The starting design is a helical minibinder of 66 residues, directed against a putative zinc-finger domain-containing protein from Acidobacteriota.

Target sequence: MNCKNVIREISDYIDGDLDLSVRQELERHLEHCTECKIVVDQTRMTVQLFCDSRPIELPGDVKSRLHDALRRNFGVKGH

Starting design: STREAAREAVDVFDPYISPPGVRTIINETFEEVVDSGVFESDSAMHSFLTAFHEVLRERLIEKLNN

The two are predicted to dock like this:
Amino acid sequence: MNCKNVIREISDYIDGDLDLSVRQELERHLEHCTECKIVVDQTRMTVQLFCDSRPIELPGDVKSRLHDALRRNFGVKGH
Amino acid sequence: STREAAREAVDVFDPYISPPGVRTIINETFEEVVDSGVFESDSAMHSFLTAFHEVLRERLIEKLNN
């Protein structure tokens, strides 16, 4: 299990929705990856402090705009 | 900087920064971060996500305080 796979599973992990085998693999990763552990802890904090139980849908252009923001900041190598 | 990138990303969600929007904002951001392939390293990805949560919580506090 790599860092990207962990990030994909964090929301389900926090909700207790992972199958046992996947949860155990993720927990083994967290014991050895401090950076993933920090992201899990940050996500849990944000959800516990602020989250409503019923998520809303976002307009489709929001996903496109997020993609563009990430590409502008990280997607150009070598300037 | 990573902090400025996080601020720009959170700004995309501005009208939806509220308790009902929090889970969706996080899920959409995690999906795009992994799927976009823009990060040169896992460490850069983790740094962005940490900064993202810091900025998002600051904005939520601001909006709840009005």

All three binder helices meet the target. The first lays Val12, Phe13 and Tyr16 against a hydrophobic stretch running from target Ile56 to Leu66. The second sets Phe30 against target Ile7, Ile10 and Thr43, and forms salt bridges to target Arg8, Asp15 and Lys63. The third follows the target from Glu35 to Phe50, with binder His46, His53 and Arg57 supplying hydrogen bonds.

Every structure and change in binding described here comes from computational prediction, with no laboratory measurement. Each step mutates the incumbent, the best design so far, and is compared with it. Mutated positions always belong to the binder.

## Step 1: Positions 16 and 27

Mutating tyrosine 16 to glutamate and asparagine 27 to isoleucine leaves predicted binding unchanged. Glu16 still rests on target Leu58 and Pro59 but no longer reaches Ile56, and Ile27 cannot hydrogen-bond to target Ser11. Neither lost contact appears essential. The starting design remains the incumbent.

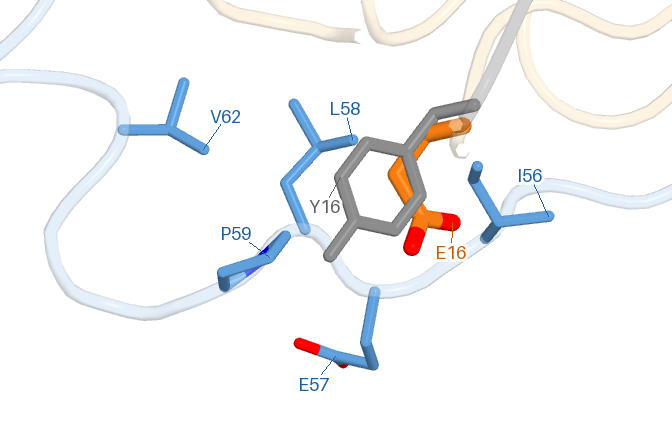
Tyrosine 16 to glutamate near target Ile56, Leu58 and Pro59, with the old side chain gray, the new one orange and target residues blue. The close-ups each come from a single predicted structure, whose polar contacts are dashed; some don't hold up in repeat predictions, and the text doesn't count them.

## Step 2: Positions 8, 32 and 43

Glutamate 8 to glutamine, glutamate 32 to alanine and serine 43 to arginine are together predicted to be harmless, but bring no gain and are not kept. Neutral Gln8 retains the hydrogen bond to target Asn73 without the salt bridge to Arg72. Ala32 and Arg43 give up hydrogen bonds to target His67 and Glu35, respectively, suggesting that these polar links contribute little.

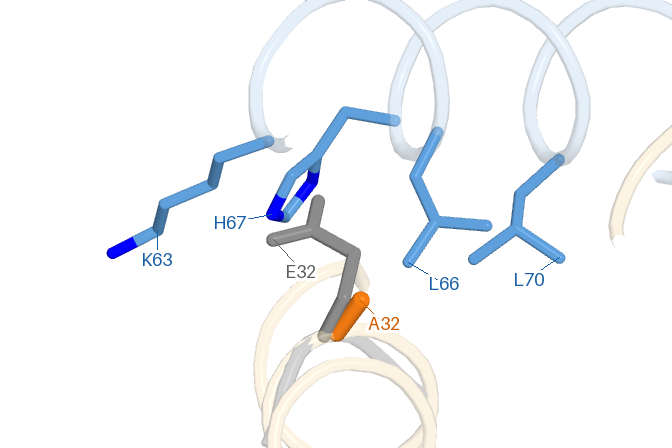
Glutamate 32 to alanine beside target Leu66, His67 and Leu70.

## Step 3: Positions 8 and 39

With glutamate 8 to leucine and phenylalanine 39 to tyrosine, the design ranks level with the incumbent, which stays. Leu8 abandons both target Arg72 and Asn73, and only grazes Ala69. Tyr39 leaves target Phe74 for a faint contact with Leu70. This end of the interface seems permissive.

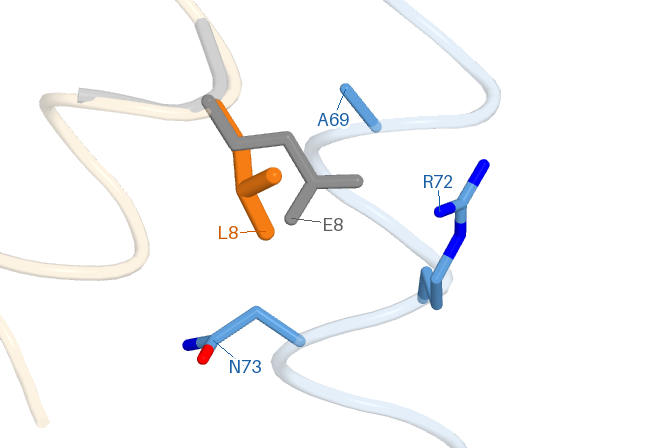
Glutamate 8 to leucine near target Ala69, Arg72 and Asn73.

## Step 4: Positions 16 and 21

Tyrosine 16 to methionine, paired with glycine 21 to lysine, makes no difference to predicted binding and is set aside. Flexible Met16 covers target Leu58, Pro59 and Val62 while releasing Ile56, and Lys21 leans on target Leu58. Position 16 again appears able to manage without an aromatic ring.

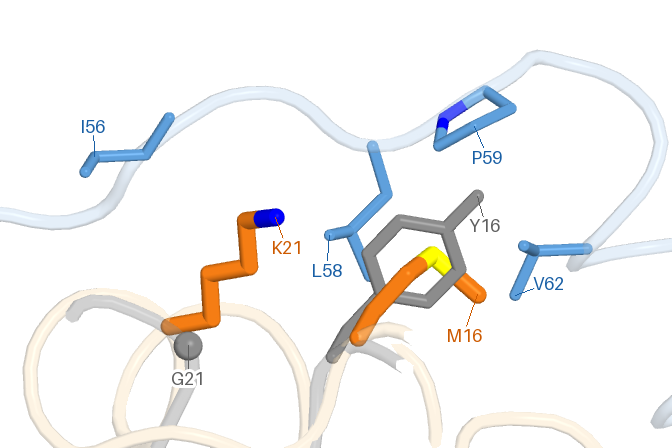
Tyrosine 16 to methionine and glycine 21 to lysine, with target Ile56, Leu58, Pro59 and Val62.

## Step 5: Positions 12, 13 and 57

Valine 12 to glutamine, phenylalanine 13 to tryptophan and arginine 57 to leucine are predicted to impair binding and are discarded. Gln12 withdraws from target Val62 and Leu66, while the larger Trp13 keeps the same partners as phenylalanine. Leu57 loses hydrogen bonds to target Gln42 and Thr46, along with packing against Met45 and Phe50. Losing arginine's reach and polar tip is a plausible cause, though not an isolated one.

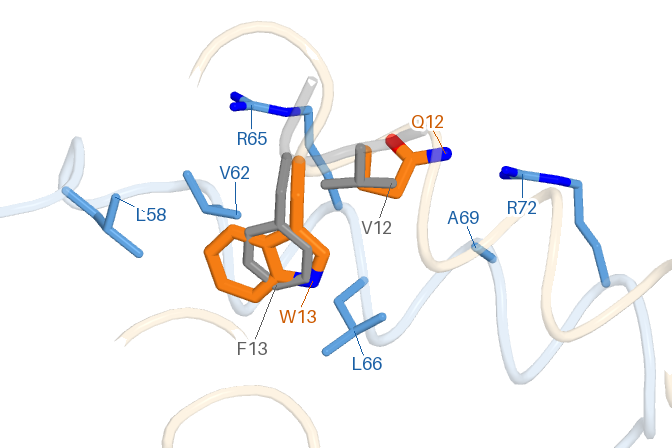
Valine 12 to glutamine and phenylalanine 13 to tryptophan, with target Leu58, Val62, Arg65 and Leu66.

## Step 6: Positions 8, 29 and 33

The combination of glutamate 8 to histidine, threonine 29 to tyrosine and valine 33 to tyrosine ranks worse and is dropped. His8 still bonds to target Asn73, Tyr29 finds no stable partner, and Tyr33 lies against target Leu70. Binder Arg23 meanwhile loses target Ser11 and Asp15. Since position 8 has tolerated other changes, the bulky tyrosines are likelier culprits, perhaps by displacing the second helix.

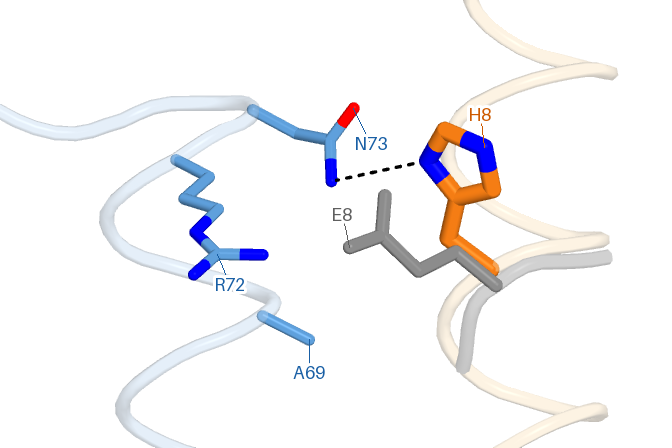
Glutamate 8 to histidine near target Ala69, Arg72 and Asn73.

## Step 7: Positions 40 and 46

Changing glutamate 40 to leucine and histidine 46 to tyrosine reduces predicted binding, so the incumbent stands. Position 40 has no lasting target contact in either form. Tyr46 keeps histidine's packing on target Cys3, Glu35, Cys36 and Val39 and adds Ile7, but loses the hydrogen bond to Glu35. The site may prefer a small polar ring to extra packing.

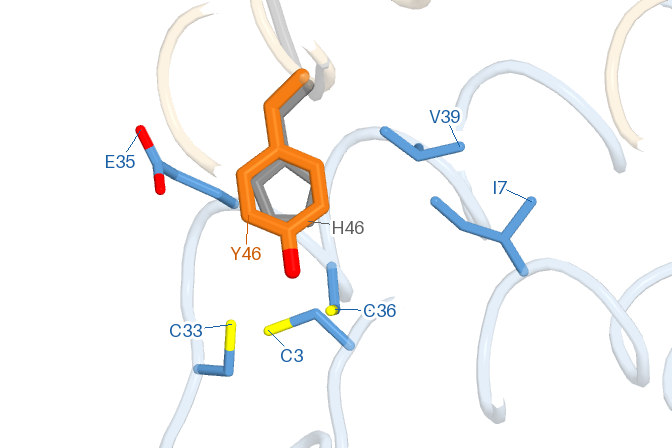
Histidine 46 to tyrosine among target Cys3, Ile7, Glu35, Cys36 and Val39.

## Step 8: Positions 5, 12 and 19

Alanine 5 to lysine, valine 12 to glutamate and proline 19 to lysine are predicted to be harmless, without earning adoption. Lys5 adds a hydrogen bond to the backbone of target Asn73. Glu12 exchanges packing on target Val62 and Leu66 for a salt bridge to Arg65, and Lys19 exchanges a backbone bond with target Asp52 for packing on Phe50. Gains and losses may simply cancel.

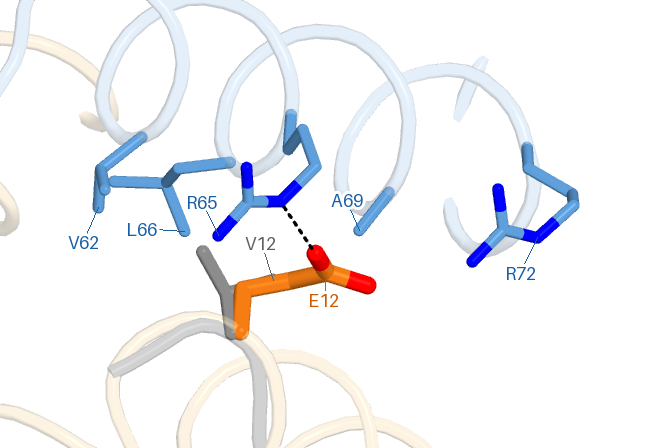
Valine 12 to glutamate beside target Val62, Arg65 and Leu66.

## Step 9: Positions 35, 46 and 60

The calculation disfavors aspartate 35 to glutamate with histidine 46 to phenylalanine and leucine 60 to aspartate, and none is retained. Glu35 of the binder loses the salt bridge to target Arg8, and Asp60 places a charge against hydrophobic target Phe50. Phe46, like tyrosine before it, reaches target Ile7 but makes no hydrogen bond to target Glu35. That recurring loss is suggestive, although any of the three mutations could contribute.

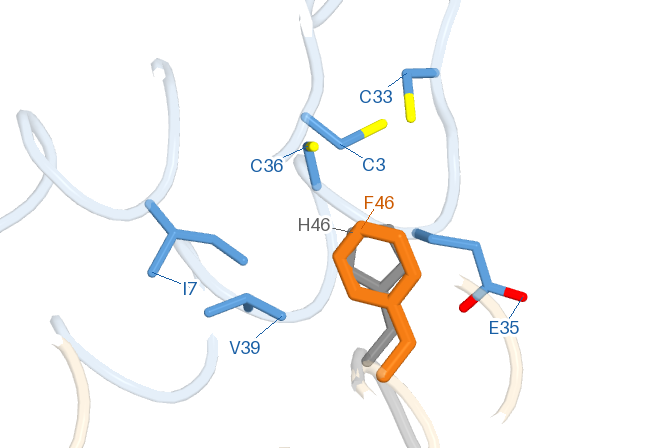
Histidine 46 to phenylalanine among target Cys3, Ile7, Glu35, Cys36 and Val39.

## Step 10: Positions 9, 48 and 64

Predicted binding is unchanged by alanine 9 to valine, phenylalanine 48 to isoleucine and leucine 64 to aspartate, so they are not carried forward. The smaller Ile48 holds target Phe74 but lets go of Leu70, which Val9 now touches along with Leu66, possibly in compensation. Asp64 leaves target Phe50 with no apparent penalty.

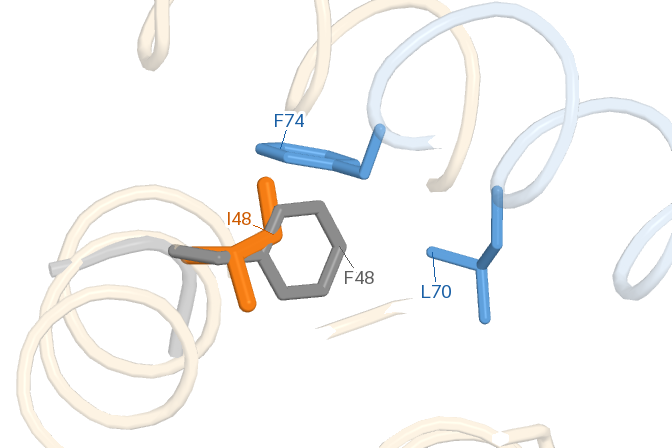
Phenylalanine 48 to isoleucine beside target Leu70 and Phe74.

## Step 11: Positions 39 and 49

Phenylalanine 39 to tyrosine, this time with leucine 49 to methionine, is predicted to be harmful and is rejected. Tyr39 moves from target Phe74 to a hydrogen bond with Lys4, while Met49 keeps leucine's partners, target Ile7 and Val39. Tyr39 was tolerated in step 3, which casts suspicion on the more flexible methionine, but the tyrosine sits differently here and the contacts do not settle the matter.

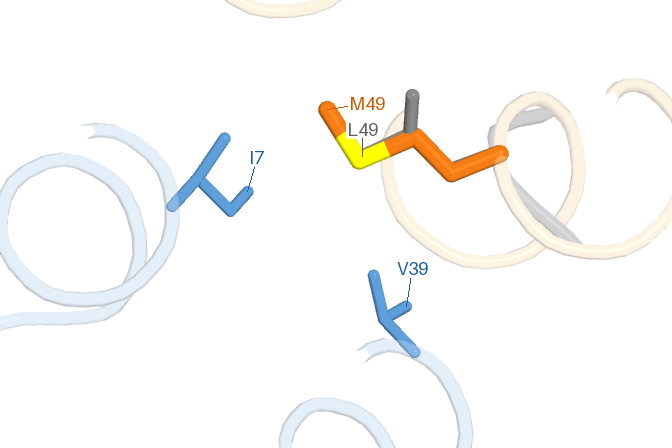
Leucine 49 to methionine against target Ile7 and Val39.

## Step 12: Positions 27, 28 and 53

Asparagine 27 to aspartate, glutamate 28 to leucine and histidine 53 to aspartate are predicted to improve binding, and this design becomes the incumbent. Asp27 preserves the hydrogen bond to target Ser11. Leu28 packs against target Leu58, which glutamate only brushed. The shorter Asp53 gives up target Thr43 but still touches Gln42 and bonds to Thr46. Better hydrophobic matching and carboxylates that accept bonds from hydroxyls may both help, but their shares cannot be separated.

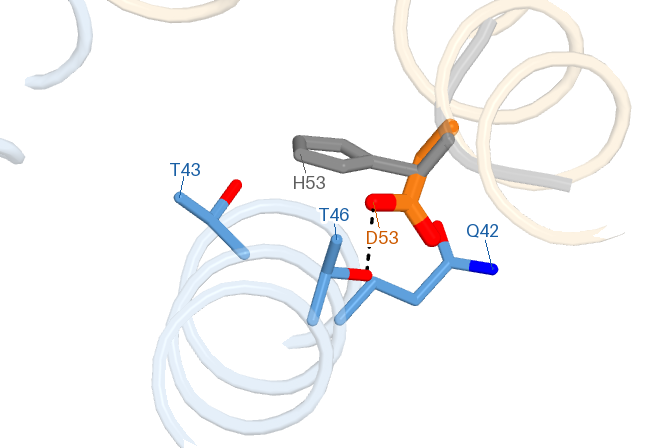
Histidine 53 to aspartate beside target Gln42, Thr43 and Thr46.

## Step 13: Positions 23 and 50

Arginine 23 to lysine with threonine 50 to serine ranks about the same as the new incumbent and does not replace it. Lys23 maintains the salt bridge to target Asp15 and a hydrogen bond to Ser11, so either basic residue seems to serve. Ser50 gains a hydrogen bond to target Gln42 without evident benefit.

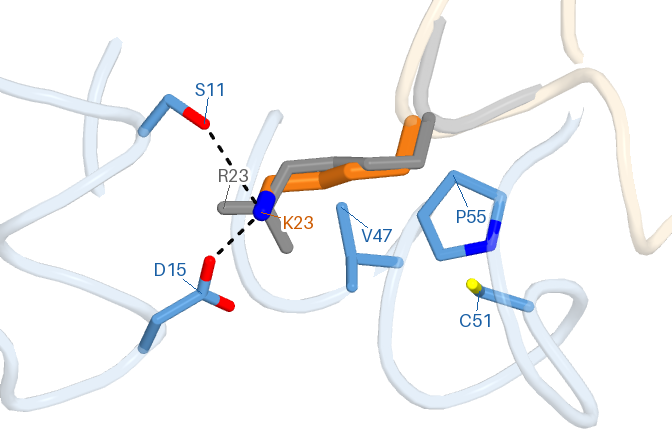
Arginine 23 to lysine near target Ser11, Asp15, Val47 and Pro55.

## Step 14: Positions 16, 25 and 39

After tyrosine 16 to leucine, isoleucine 25 to proline and phenylalanine 39 to tyrosine, predicted binding is sharply reduced, and the variant is discarded. It cannot be placed reliably on the target, so its contacts are unknown. Positions 16 and 39 have accepted substitutions before. Isoleucine 25 only skims target Leu58, but proline lacks a backbone amide hydrogen and may disrupt the second helix.

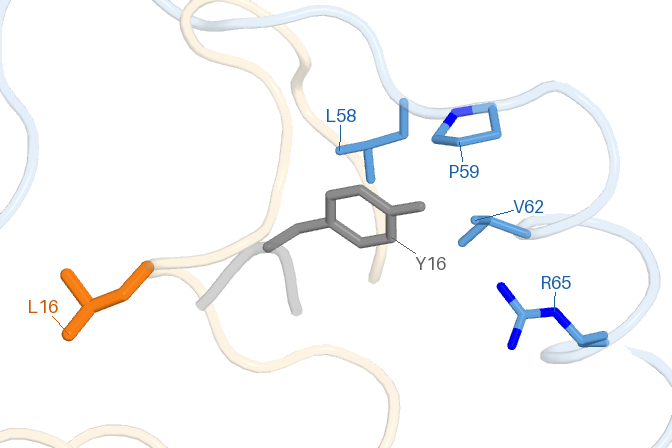
Tyrosine 16 to leucine near target Leu58, Pro59 and Val62, with the variant laid onto the incumbent's pose.

## Step 15: Positions 19 and 21

Proline 19 to asparagine and glycine 21 to methionine rank far worse, leaving the incumbent in place. No trustworthy binding arrangement emerges. The original residues lie at the start of the second helix, lightly touching the target between Phe50 and Ile56. Changing both may disturb the local backbone, but each position has tolerated lysine, so neither original residue is indispensable alone.

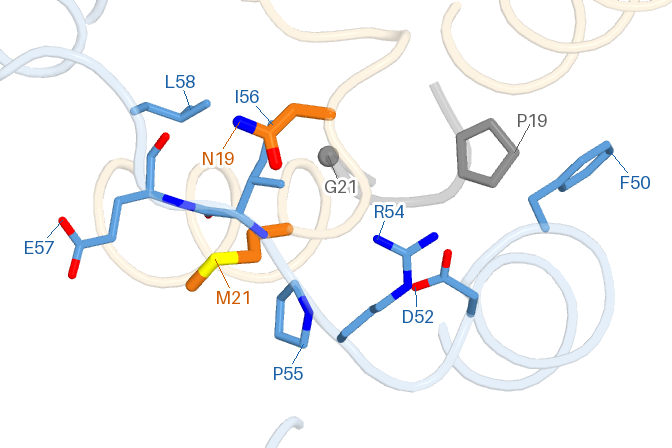
Proline 19 to asparagine and glycine 21 to methionine near target Phe50, Asp52 and Ile56, with the variant laid onto the incumbent's pose.

## Step 16: Positions 30, 53 and 57

Phenylalanine 30 to tyrosine, aspartate 53 to glutamate and arginine 57 to lysine are disfavored by the calculation and not kept. Tyr30 gains a hydrogen bond to target Thr43 but loses Val39. Glu53 still bonds to target Thr46 but leaves Gln42. Lys57 holds neither target Thr46 nor Phe50, which, as in step 5, suggests a role for arginine here.

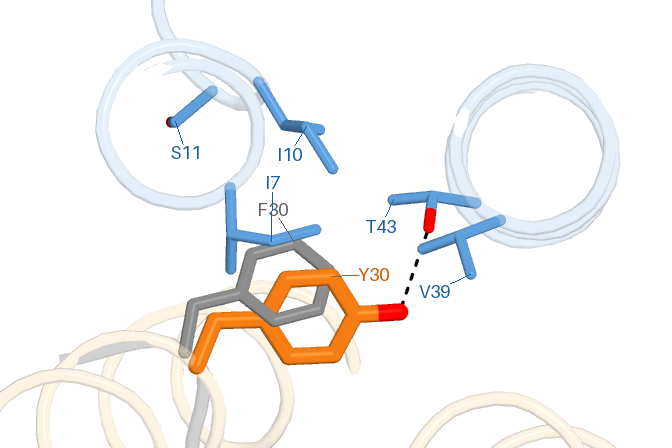
Phenylalanine 30 to tyrosine among target Ile7, Ile10, Val39 and Thr43.

## Step 17: Positions 19 and 30

Proline 19 to arginine with phenylalanine 30 to glutamine is predicted to be helpful, and both mutations are adopted. Where proline made only glancing contacts, Arg19 packs on target Phe50, bonds to the backbone of Leu49 and Phe50, and forms a salt bridge with Asp52. Gln30 relinquishes target Ile10 and Val39, keeps Ile7 and hydrogen-bonds to Thr43. Arginine's network is an attractive explanation, especially as Tyr30 also bonded to Thr43 in a disfavored design, but neither mutation is tested alone.

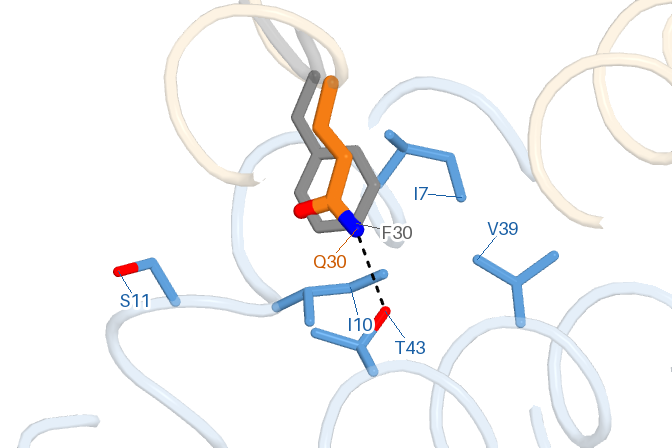
Phenylalanine 30 to glutamine among target Ile7, Ile10, Val39 and Thr43.

## What the target asks of a binder

The best design combines the mutations of steps 12 and 17. It ranks far better than the start, and its interface is predicted with confidence.

Final design: STREAAREAVDVFDPYISRPGVRTIIDLTQEEVVDSGVFESDSAMHSFLTAFDEVLRERLIEKLNN

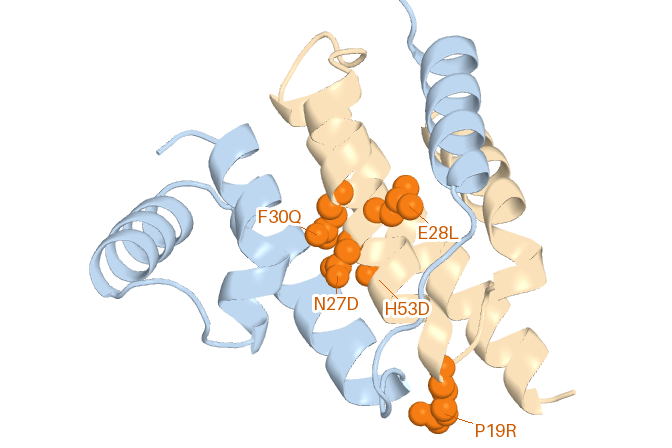
The final complex, with the target pale blue, the binder pale orange and side chains that differ from the start as orange spheres.

The predictions favor hydrophobic coverage joined to well-placed polar groups. Binder Phe13 covers target Leu58, Val62 and Leu66, Leu49 meets target Ile7 and Val39, and Leu60 and Ile61 rest on target Phe50. Among polar positions, the favored pattern has arginine at 19 for target Asp52 and the nearby backbone, a basic residue at 23 for target Asp15, and histidine at 46 for target Glu35. Asp27, Gln30, Asp53 and Arg57 of the binder bond to the hydroxyls of target Ser11, Thr43 and Thr46, with Leu28 adding packing. Binder positions 8, 16, 32 and 64 appear more forgiving.

The calculations argue against larger aromatics at 46, replacement of Arg57, paired tyrosines at 29 and 33 and, most strongly, proline at 25 or asparagine at 19 with methionine at 21. Because every step changes several residues, these preferences remain inferences from combinations.